Tuning a minibinder against a glyoxalase-like protein

The starting design is an 89-residue minibinder with three helices, and it has no reliably modelled way of sitting on its target, a glyoxalase-like domain-containing protein. Every structure and effect here is predicted, and nothing comes from measurement.

Target sequence: MVSRINQVTFDCRDGYAQSLFWAEVTGYIEHPDEPNAPEHEENYISADGRRPGLLFINVPEGKEVKNRLHLDLSPEDRTRDEEVERLIALGATLVDDHRKPDGTGWATMADPEGNEFCVERSDKERETTP

Starting binder: SYWANPANKVQFVLDQGQRYYRRLVDNPRYADDEEVNRKGRDLEEMERYLHENKDRMDPDEFRDLKRQVRVYMDQFRVLLREARLAAEQ

Predicted structure:
């Protein structure tokens, strides 16, 4: 017997803004009949209902310490370095740069509310780098 | 689409209400009268939506969702009443 992961939940100061950022990151979309809104306590995106989704819940507390969980991302249609620059333009911050000259490694980034995540090589880059 | 199924839409809104209720039980400082009132209205809308889509649903599923929607509607009415009384002290 096992459990299903229904969503990854983010506690947020501004969950609507966070849902917009992560929608641009993932290509996930809102519920078509229950749209997200700035005044909503919860905002949600998914791959058209497939689990797990991403759930953003407004809470009064801010982030004070490093997260003990993080997402690892690979870009699907661009290089790792192109994705890092795209995410910075969307409001992410580069926290630690672990990229190496031989094309290996990863970039540790933070979303607009400081939640850490990693950007790894794309599948195509894994085929062409050490 | 997953969301084209009326039961999935109702369950989505019901799950939102259940999570919000749980958070208020665990941490009453999250209470906000406008948000409590909105959750109640969302569930009232789902009650109407269930009746409008009854023929597109399994009868047992319809009955169970209707019961759950009613339970949480009532729970939010109680929370709103209690918050109002506390503010008058």
């Amino acid at each position: 017997m096992v459990s299903r992961i229904n969503q990854v939940t983010f506690d947020c100061r501004d969950g609507y803004a966070q849902s917009l950022f992560w929608a641009e990151v993932t290509g996930y979309i809102e519920h078509p009949d229950e749209p997200n809104a700035p005044e909503h306590e919860e905002n949600y995106i998914s791959a058209d209902g497939r689990r797990p989704g991403l759930l953003f819940i407004n809470v009064p507390e801010g982030k004070e310490v490093k997260n003990r969980l993080h997402l690892d991302l690979s870009p699907e249609d661009r290089t790792r370095d192109e994705e890092v620059e795209r995410l910075i333009a969307l409001g992410a911050t580069l926290v630690d740069d672990h990229r190496k000259p031989d094309g290996t490694g990863w970039a540790t980034m933070a979303d607009p509310e400081g939640n850490e995540f990693c950007v790894e090589r794309s599948d195509k880059e894994r085929e062409t780098t050490p | 689409s997953y969301w084209a199924n009326p039961a999935n839409k109702v369950q989505f809104v019901l799950d939102q209400g259940q999570r919000y209720y749980r958070r208020l039980v665990d941490n009453p400082r999250y209470a906000d009268d406008e948000e409590v009132n909105r959750k109640g209205r969302d569930l009232e809308e789902m009650e109407r939506y269930l009746h409008e889509n009854k023929d597109r649903m399994d009868p047992d599923e319809f009955r169970d969702l209707k019961r759950q929607v009613r339970v949480y509607m009532d729970q939010f009415r109680v929370l709103l009443r209690e918050a109002r009384l506390a503010a008058e002290q």

Each mutant is made from the parent sequence, meaning the best design so far, and is compared with it. Residues belong to the binder unless marked as the target's.

Problem: D26A replaces Asp26 in helix 1 and E34P replaces Glu34 in helix 2, neither with contacts that can be assigned. Does this mutant show enhanced predicted affinity over the start?

Solution: Yes, greatly enhanced, and both mutations enter the parent sequence. Neither Ala26 nor Pro34 keeps a steady hold on the target, so contacts do not explain the gain. Removing negative charge may ease the approach to an acidic surface, or proline may settle the binder's shape, but the two mutations cannot be separated.

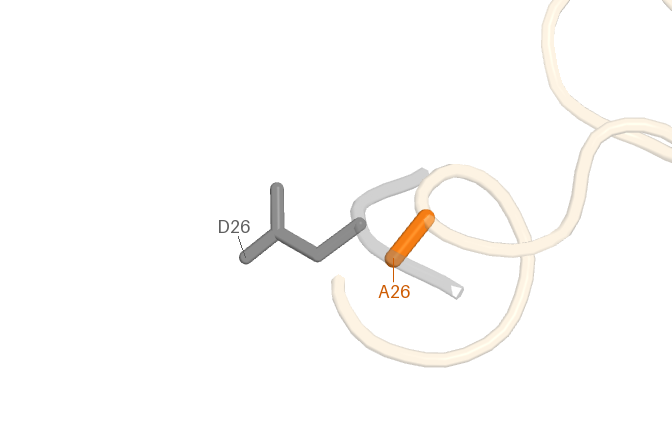
D26A has no target residue near enough to draw; close-ups show old side chains in gray, new ones in orange and target residues in blue. Here and below, any dashes link polar atoms that lie close in one sampled model; the discussion ignores those that don't recur across predictions.

Problem: F12E puts an acid in helix 1, where Phe12 rests against target His31, Glu34 and Tyr44. What is the expected effect on binding?

Solution: Binding is expected to fall sharply, so Phe12 stays. The binder adopts a different pose, with Glu12 against target His40 and hydrogen bonded to the backbone of target Glu41. The original patch probably suits an aromatic ring and repels a negative charge.

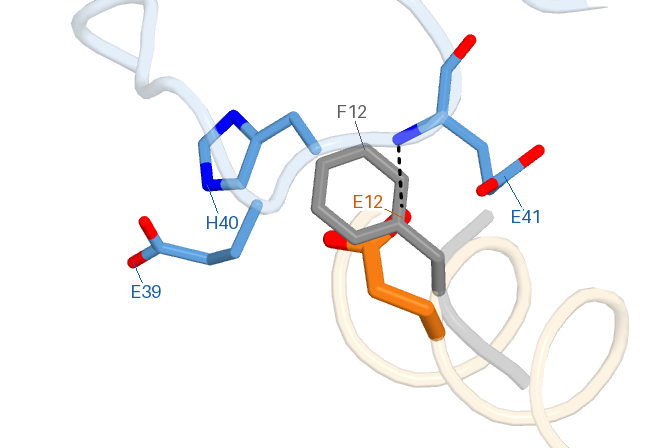
F12E with target Glu39, His40 and Glu41, the old binder laid onto the new pose.

Problem: F12N swaps the same ring for a small amide, while Q16N shortens Gln16, a helix 1 neighbour that grazes target Glu42. Is modelled binding worse or better?

Solution: Far worse, and neither mutation is kept. Asn12 reaches only target His31, and Asn16 has no lasting partner. Trp3 also loses target Tyr44, and Tyr20 loses its packing on target Glu41 and its bond to the backbone of target Glu42. Both mutants lacking Phe12 fare badly, which points to the ring, though Q16N may contribute.

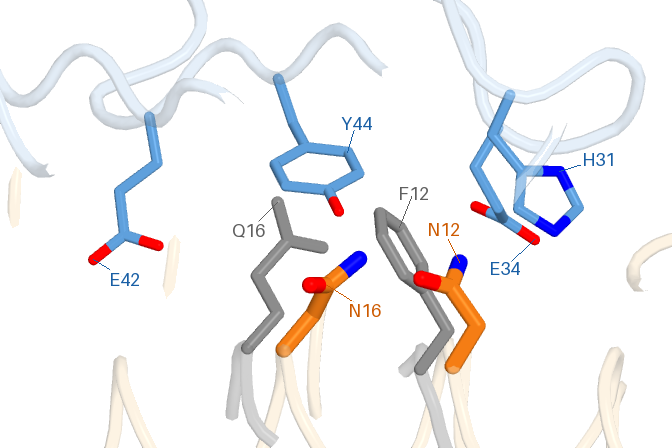
F12N and Q16N with target His31, Glu34, Glu42 and Tyr44.

Problem: Arg19 in helix 1 forms a salt bridge with target Glu42 and lies against target Leu55, while Arg81 in helix 3 leans on target Glu39 and Glu41. Is the mutant with R19L and R81M predicted to be the better binder?

Solution: No, it is predicted to be far worse, and both arginines stay. The binder no longer has a dependable placement. Leucine and methionine offer bulk but cannot pair with acids, so lost charge attraction at either or both positions is the likely cause.

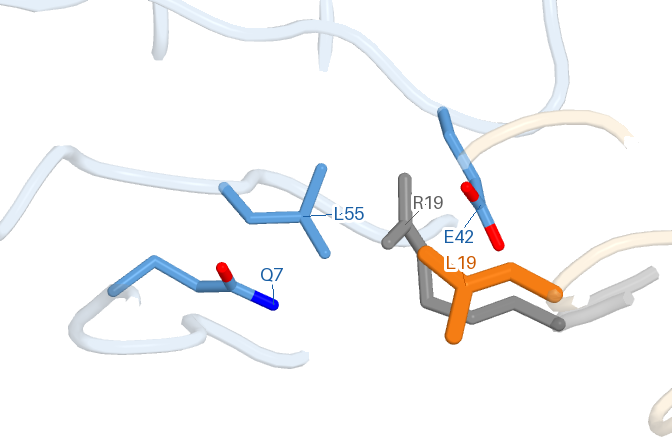
R19L with target Gln7, Glu42 and Leu55.

Problem: In helix 1, Val13 touches target Glu34, and Tyr20 lies across target Glu41 and Glu42, hydrogen bonding to the latter's backbone. Do V13D and Y20F enhance predicted affinity?

Solution: No, they greatly diminish it and are dropped. Asp13 puts a negative charge beside target Glu34, and Phe12 loses its contact there. Phe20 keeps the packing but lacks the hydroxyl for the hydrogen bond. Either change could outweigh the salt bridge that Arg23 gains with target Glu41.

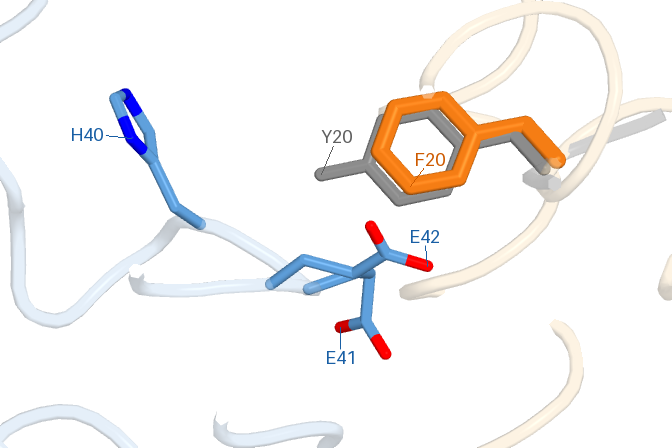
Y20F with target His40, Glu41 and Glu42.

Problem: Tyr2, in the opening loop, touches target Gly49 and hydrogen bonds to target Arg51. Arg84 in helix 3 forms a salt bridge with target Glu41 and stretches along target Asn58, Val59 and Pro60. What should we expect from Y2E with R84S?

Solution: Binding is expected to weaken, so the parent sequence stands. Glu2 touches target Gly49 and Arg50 and makes a backbone hydrogen bond with target Asp48. Ser84 only hydrogen bonds to target Glu41, which also pairs with Arg23, while Tyr20 and Ala87 lose contacts. The missing reach and charge of Arg84 are plausible causes, although Y2E may share the blame.

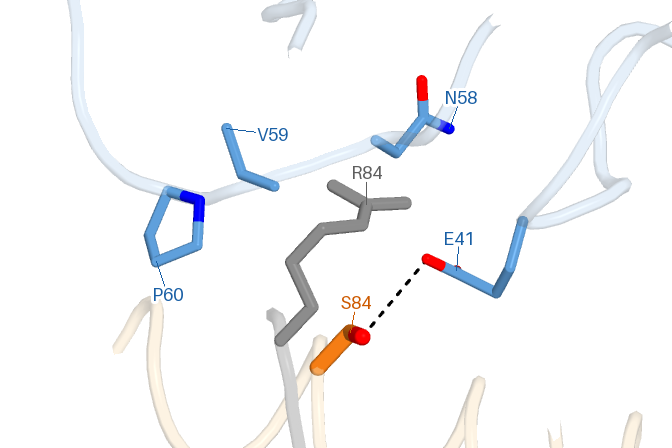
R84S with target Glu41, Asn58, Val59 and Pro60.

Problem: R38E reverses the charge of Arg38, a helix 2 residue with no regular partner on the target. Is computed binding worse or better?

Solution: Neither; it is about the same, and Arg38 stays. Glu38 also stays clear of the target, suggesting that charge matters little at this position.

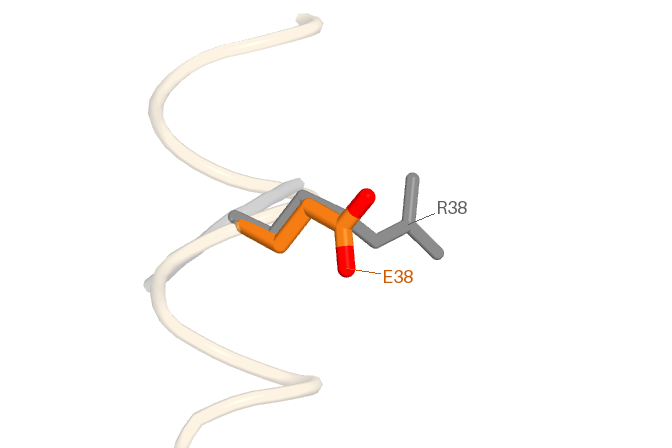
R38E, with no target residue close enough to draw.

Problem: A87E places an acid near the end of helix 3, where Ala87 meets target Pro60. Is this mutant predicted to bind better?

Solution: No, it is predicted to be comparable and is not adopted. Glu87 still meets target Pro60, so this spot probably has room for a longer, charged side chain.

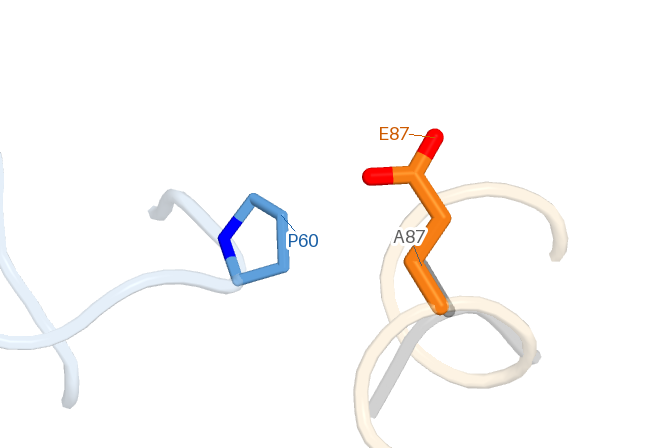
A87E with target Pro60.

Problem: R38K exchanges Arg38, which has no lasting target contact, for another positive residue. Does it enhance predicted affinity?

Solution: No, the prediction is comparable, and the parent sequence is unchanged. Lys38 finds no partner either, although Arg23 now touches target Glu42. With both charges tolerated, position 38 appears to lie outside the interface.

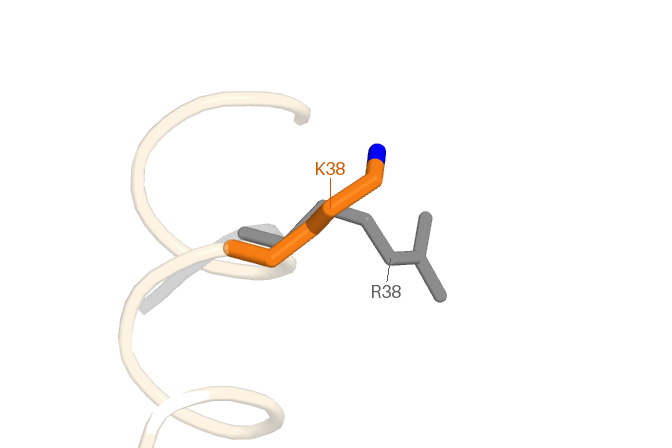
R38K, with no target residue within drawing range.

Problem: Y2I replaces the tyrosine that contacts target Gly49 and Arg51, and K66L replaces Lys66 in helix 3, which forms a salt bridge with target Glu34. What is the expected effect on binding?

Solution: Little or none is expected, and neither mutation is carried forward. Ile2 keeps the contact with target Gly49 but loses the hydrogen bond, and Leu66 only brushes target Glu34. Both polar interactions seem dispensable, perhaps because water can replace them.

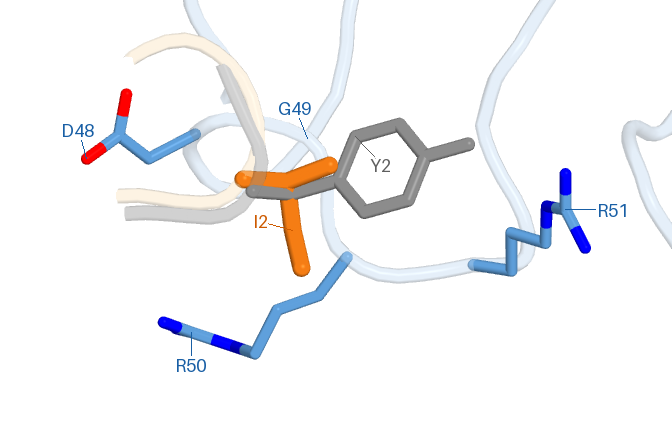
Y2I with target Asp48, Gly49, Arg50 and Arg51.

Problem: In helix 3, Leu80 sits against target Glu41 and Glu88 against target Pro60. Is modelled binding worse or better with L80A and E88Q?

Solution: Worse, so both are set aside. Neither new residue stays in touch with the target. Tyr20 loses its packing on target Glu41 and its hydrogen bond, and Lys66 loses its salt bridge, though Arg23 gains contact with target Glu42. Leucine's bulk may help seat this region, but its role is not isolated.

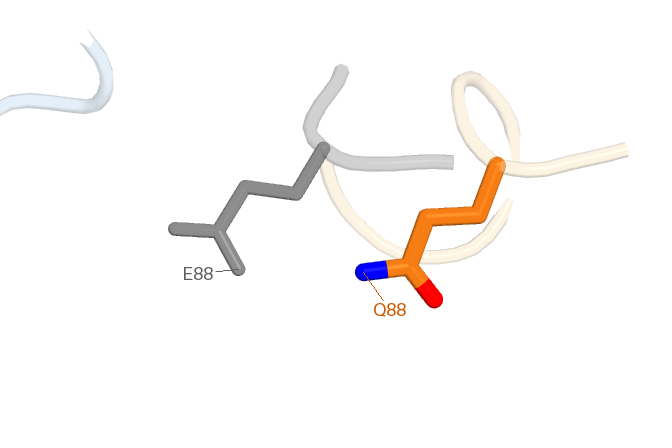
E88Q with the old binder laid onto the new pose and no target residue near enough to draw.

Problem: M73R changes Met73, a helix 3 residue that makes no consistent contact with the target. Is this mutant predicted to be the better binder?

Solution: Yes, it is predicted to be better, and M73R joins the parent sequence. Arg73 forms a salt bridge with target Glu34 as Lys66 gives up its own. Arg70 and Arg81 also gain hydrogen bonds to the backbones of target Asp33 and Glu39, respectively. A better-placed positive charge probably draws helix 3 against this acidic loop.

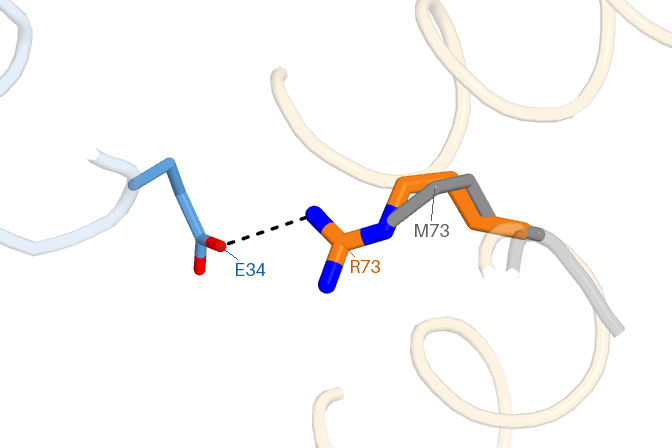
M73R with target Glu34.

Problem: D74I puts a branched hydrophobic residue in place of Asp74, which sits next along helix 3 and has no steady target partner. Does it enhance predicted affinity over the new parent sequence?

Solution: No, it greatly diminishes it, and Asp74 stays. The mutant has no reliable pose, which direct contacts do not explain. Aspartate may help organize the surrounding arginines, or isoleucine may disturb the binder's fold.

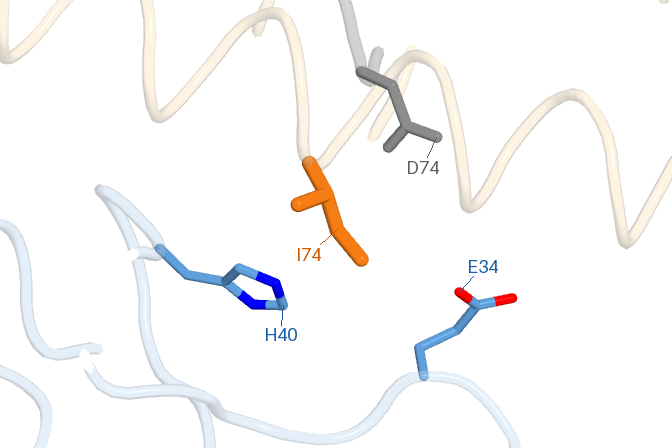
D74I laid onto the earlier design's pose, with target Glu34 and His40.

Problem: R84K substitutes lysine for the arginine that pairs with target Glu41 and lies along target Asn58, Val59 and Pro60. What is the expected effect on binding?

Solution: Binding is expected to diminish, so Arg84 remains. Lys84 only grazes target Glu41. Tyr20 loses its hydrogen bond and Arg23 lets go of target Ile57 and Asn58, although Tyr2 gains a bond to target Arg51. Charge alone seems insufficient here: as the serine mutant suggests too, the site probably needs arginine's length and broad, flat tip.

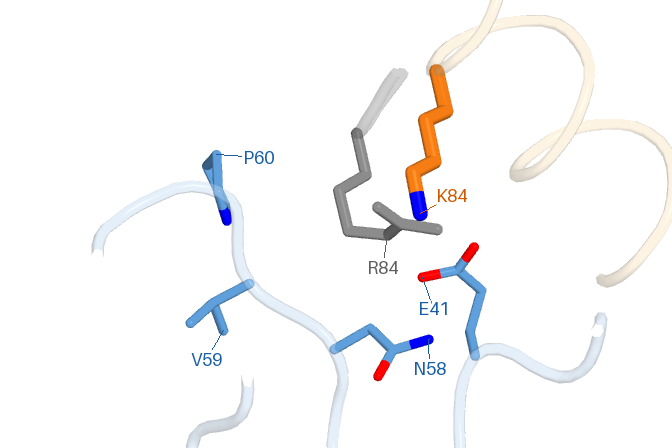
R84K with target Glu41, Asn58, Val59 and Pro60.

Problem: In helix 1, Lys9 forms a salt bridge with target Asp33, and Val13 rests on target Glu34. Is predicted binding worse or better with K9Y and V13R?

Solution: Worse, and neither is kept. Tyr9 touches target His31, Asp33 and Glu34 and hydrogen bonds to that glutamate, which also forms a salt bridge with Arg13. Target Asp33, however, loses both its pairing with Lys9 and its backbone bond from Arg70. The larger residues may crowd a loop that is already well served.

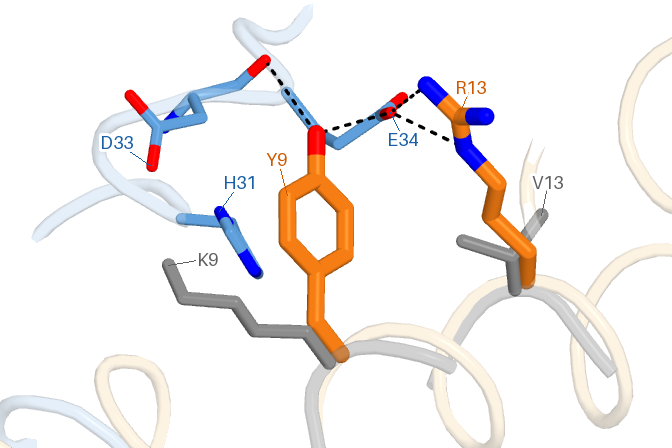
K9Y and V13R with target His31, Asp33 and Glu34.

Problem: F12T replaces the ring lying on target His31, Glu34 and Tyr44, while R84Y replaces the arginine spanning target Glu41 and Asn58 to Pro60. Is this mutant predicted to bind better?

Solution: No, it is predicted to be far worse, and the parent sequence stands. Thr12 retains only target His31. Tyr84 covers target Asn58 to Pro60 but gives up target Glu41, and Tyr20 and Arg81 lose their bonds to the target's backbone. Each replacement seems to do only part of the original job, though their shares of the loss are unknown.

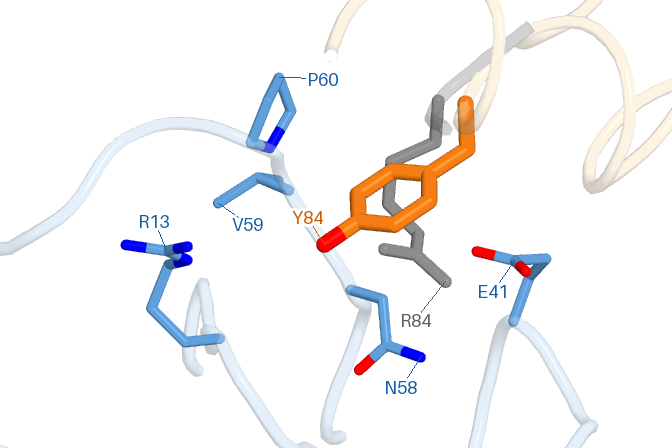
R84Y with target residues Arg13, Glu41, Asn58, Val59 and Pro60.

The best design carries D26A, E34P and M73R. It is predicted to bind far better than the start, with a confidently modelled interface.

Final binder: SYWANPANKVQFVLDQGQRYYRRLVANPRYADDPEVNRKGRDLEEMERYLHENKDRMDPDEFRDLKRQVRVYRDQFRVLLREARLAAEQ

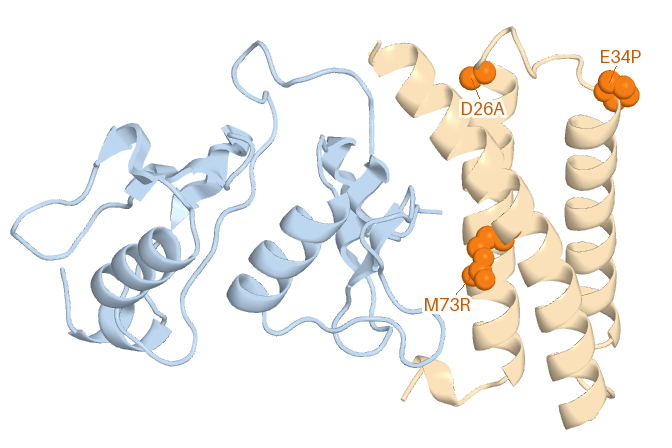
The final complex, with the target in pale blue, the binder in pale orange and side chains that differ from the start as orange spheres.

For this target, the predictions favor a binder that meets an acidic surface with well-placed positive side chains. On helix 1, Lys9 pairs with target Asp33, and Arg19 and Arg23 with target Glu42. On helix 3, Arg70 and Arg73 pair with target Glu34, Arg81 and Arg84 pair with target Glu41, and Arg77 hydrogen bonds to target His40. The case for arginine is clearest at positions 73 and 84, and at 84 even lysine falls short.

Among those charges, the predictions favor an aromatic ring at position 12, against target His31, Glu34 and Tyr44. Paired mutations suggest, less firmly, keeping a compact neutral residue at 13, tyrosine with its hydroxyl at 20, and leucine at 80. Positions 38 and 87 tolerate the changes tried, as do 2 and 66 when given isoleucine and leucine together.

The predictions argue against acids at positions 12 and 13, restoring the acidic pair at 26 and 34, and trading interface arginines for neutral residues. They also disfavor isoleucine in place of Asp74, a reminder that a residue can matter without touching the target.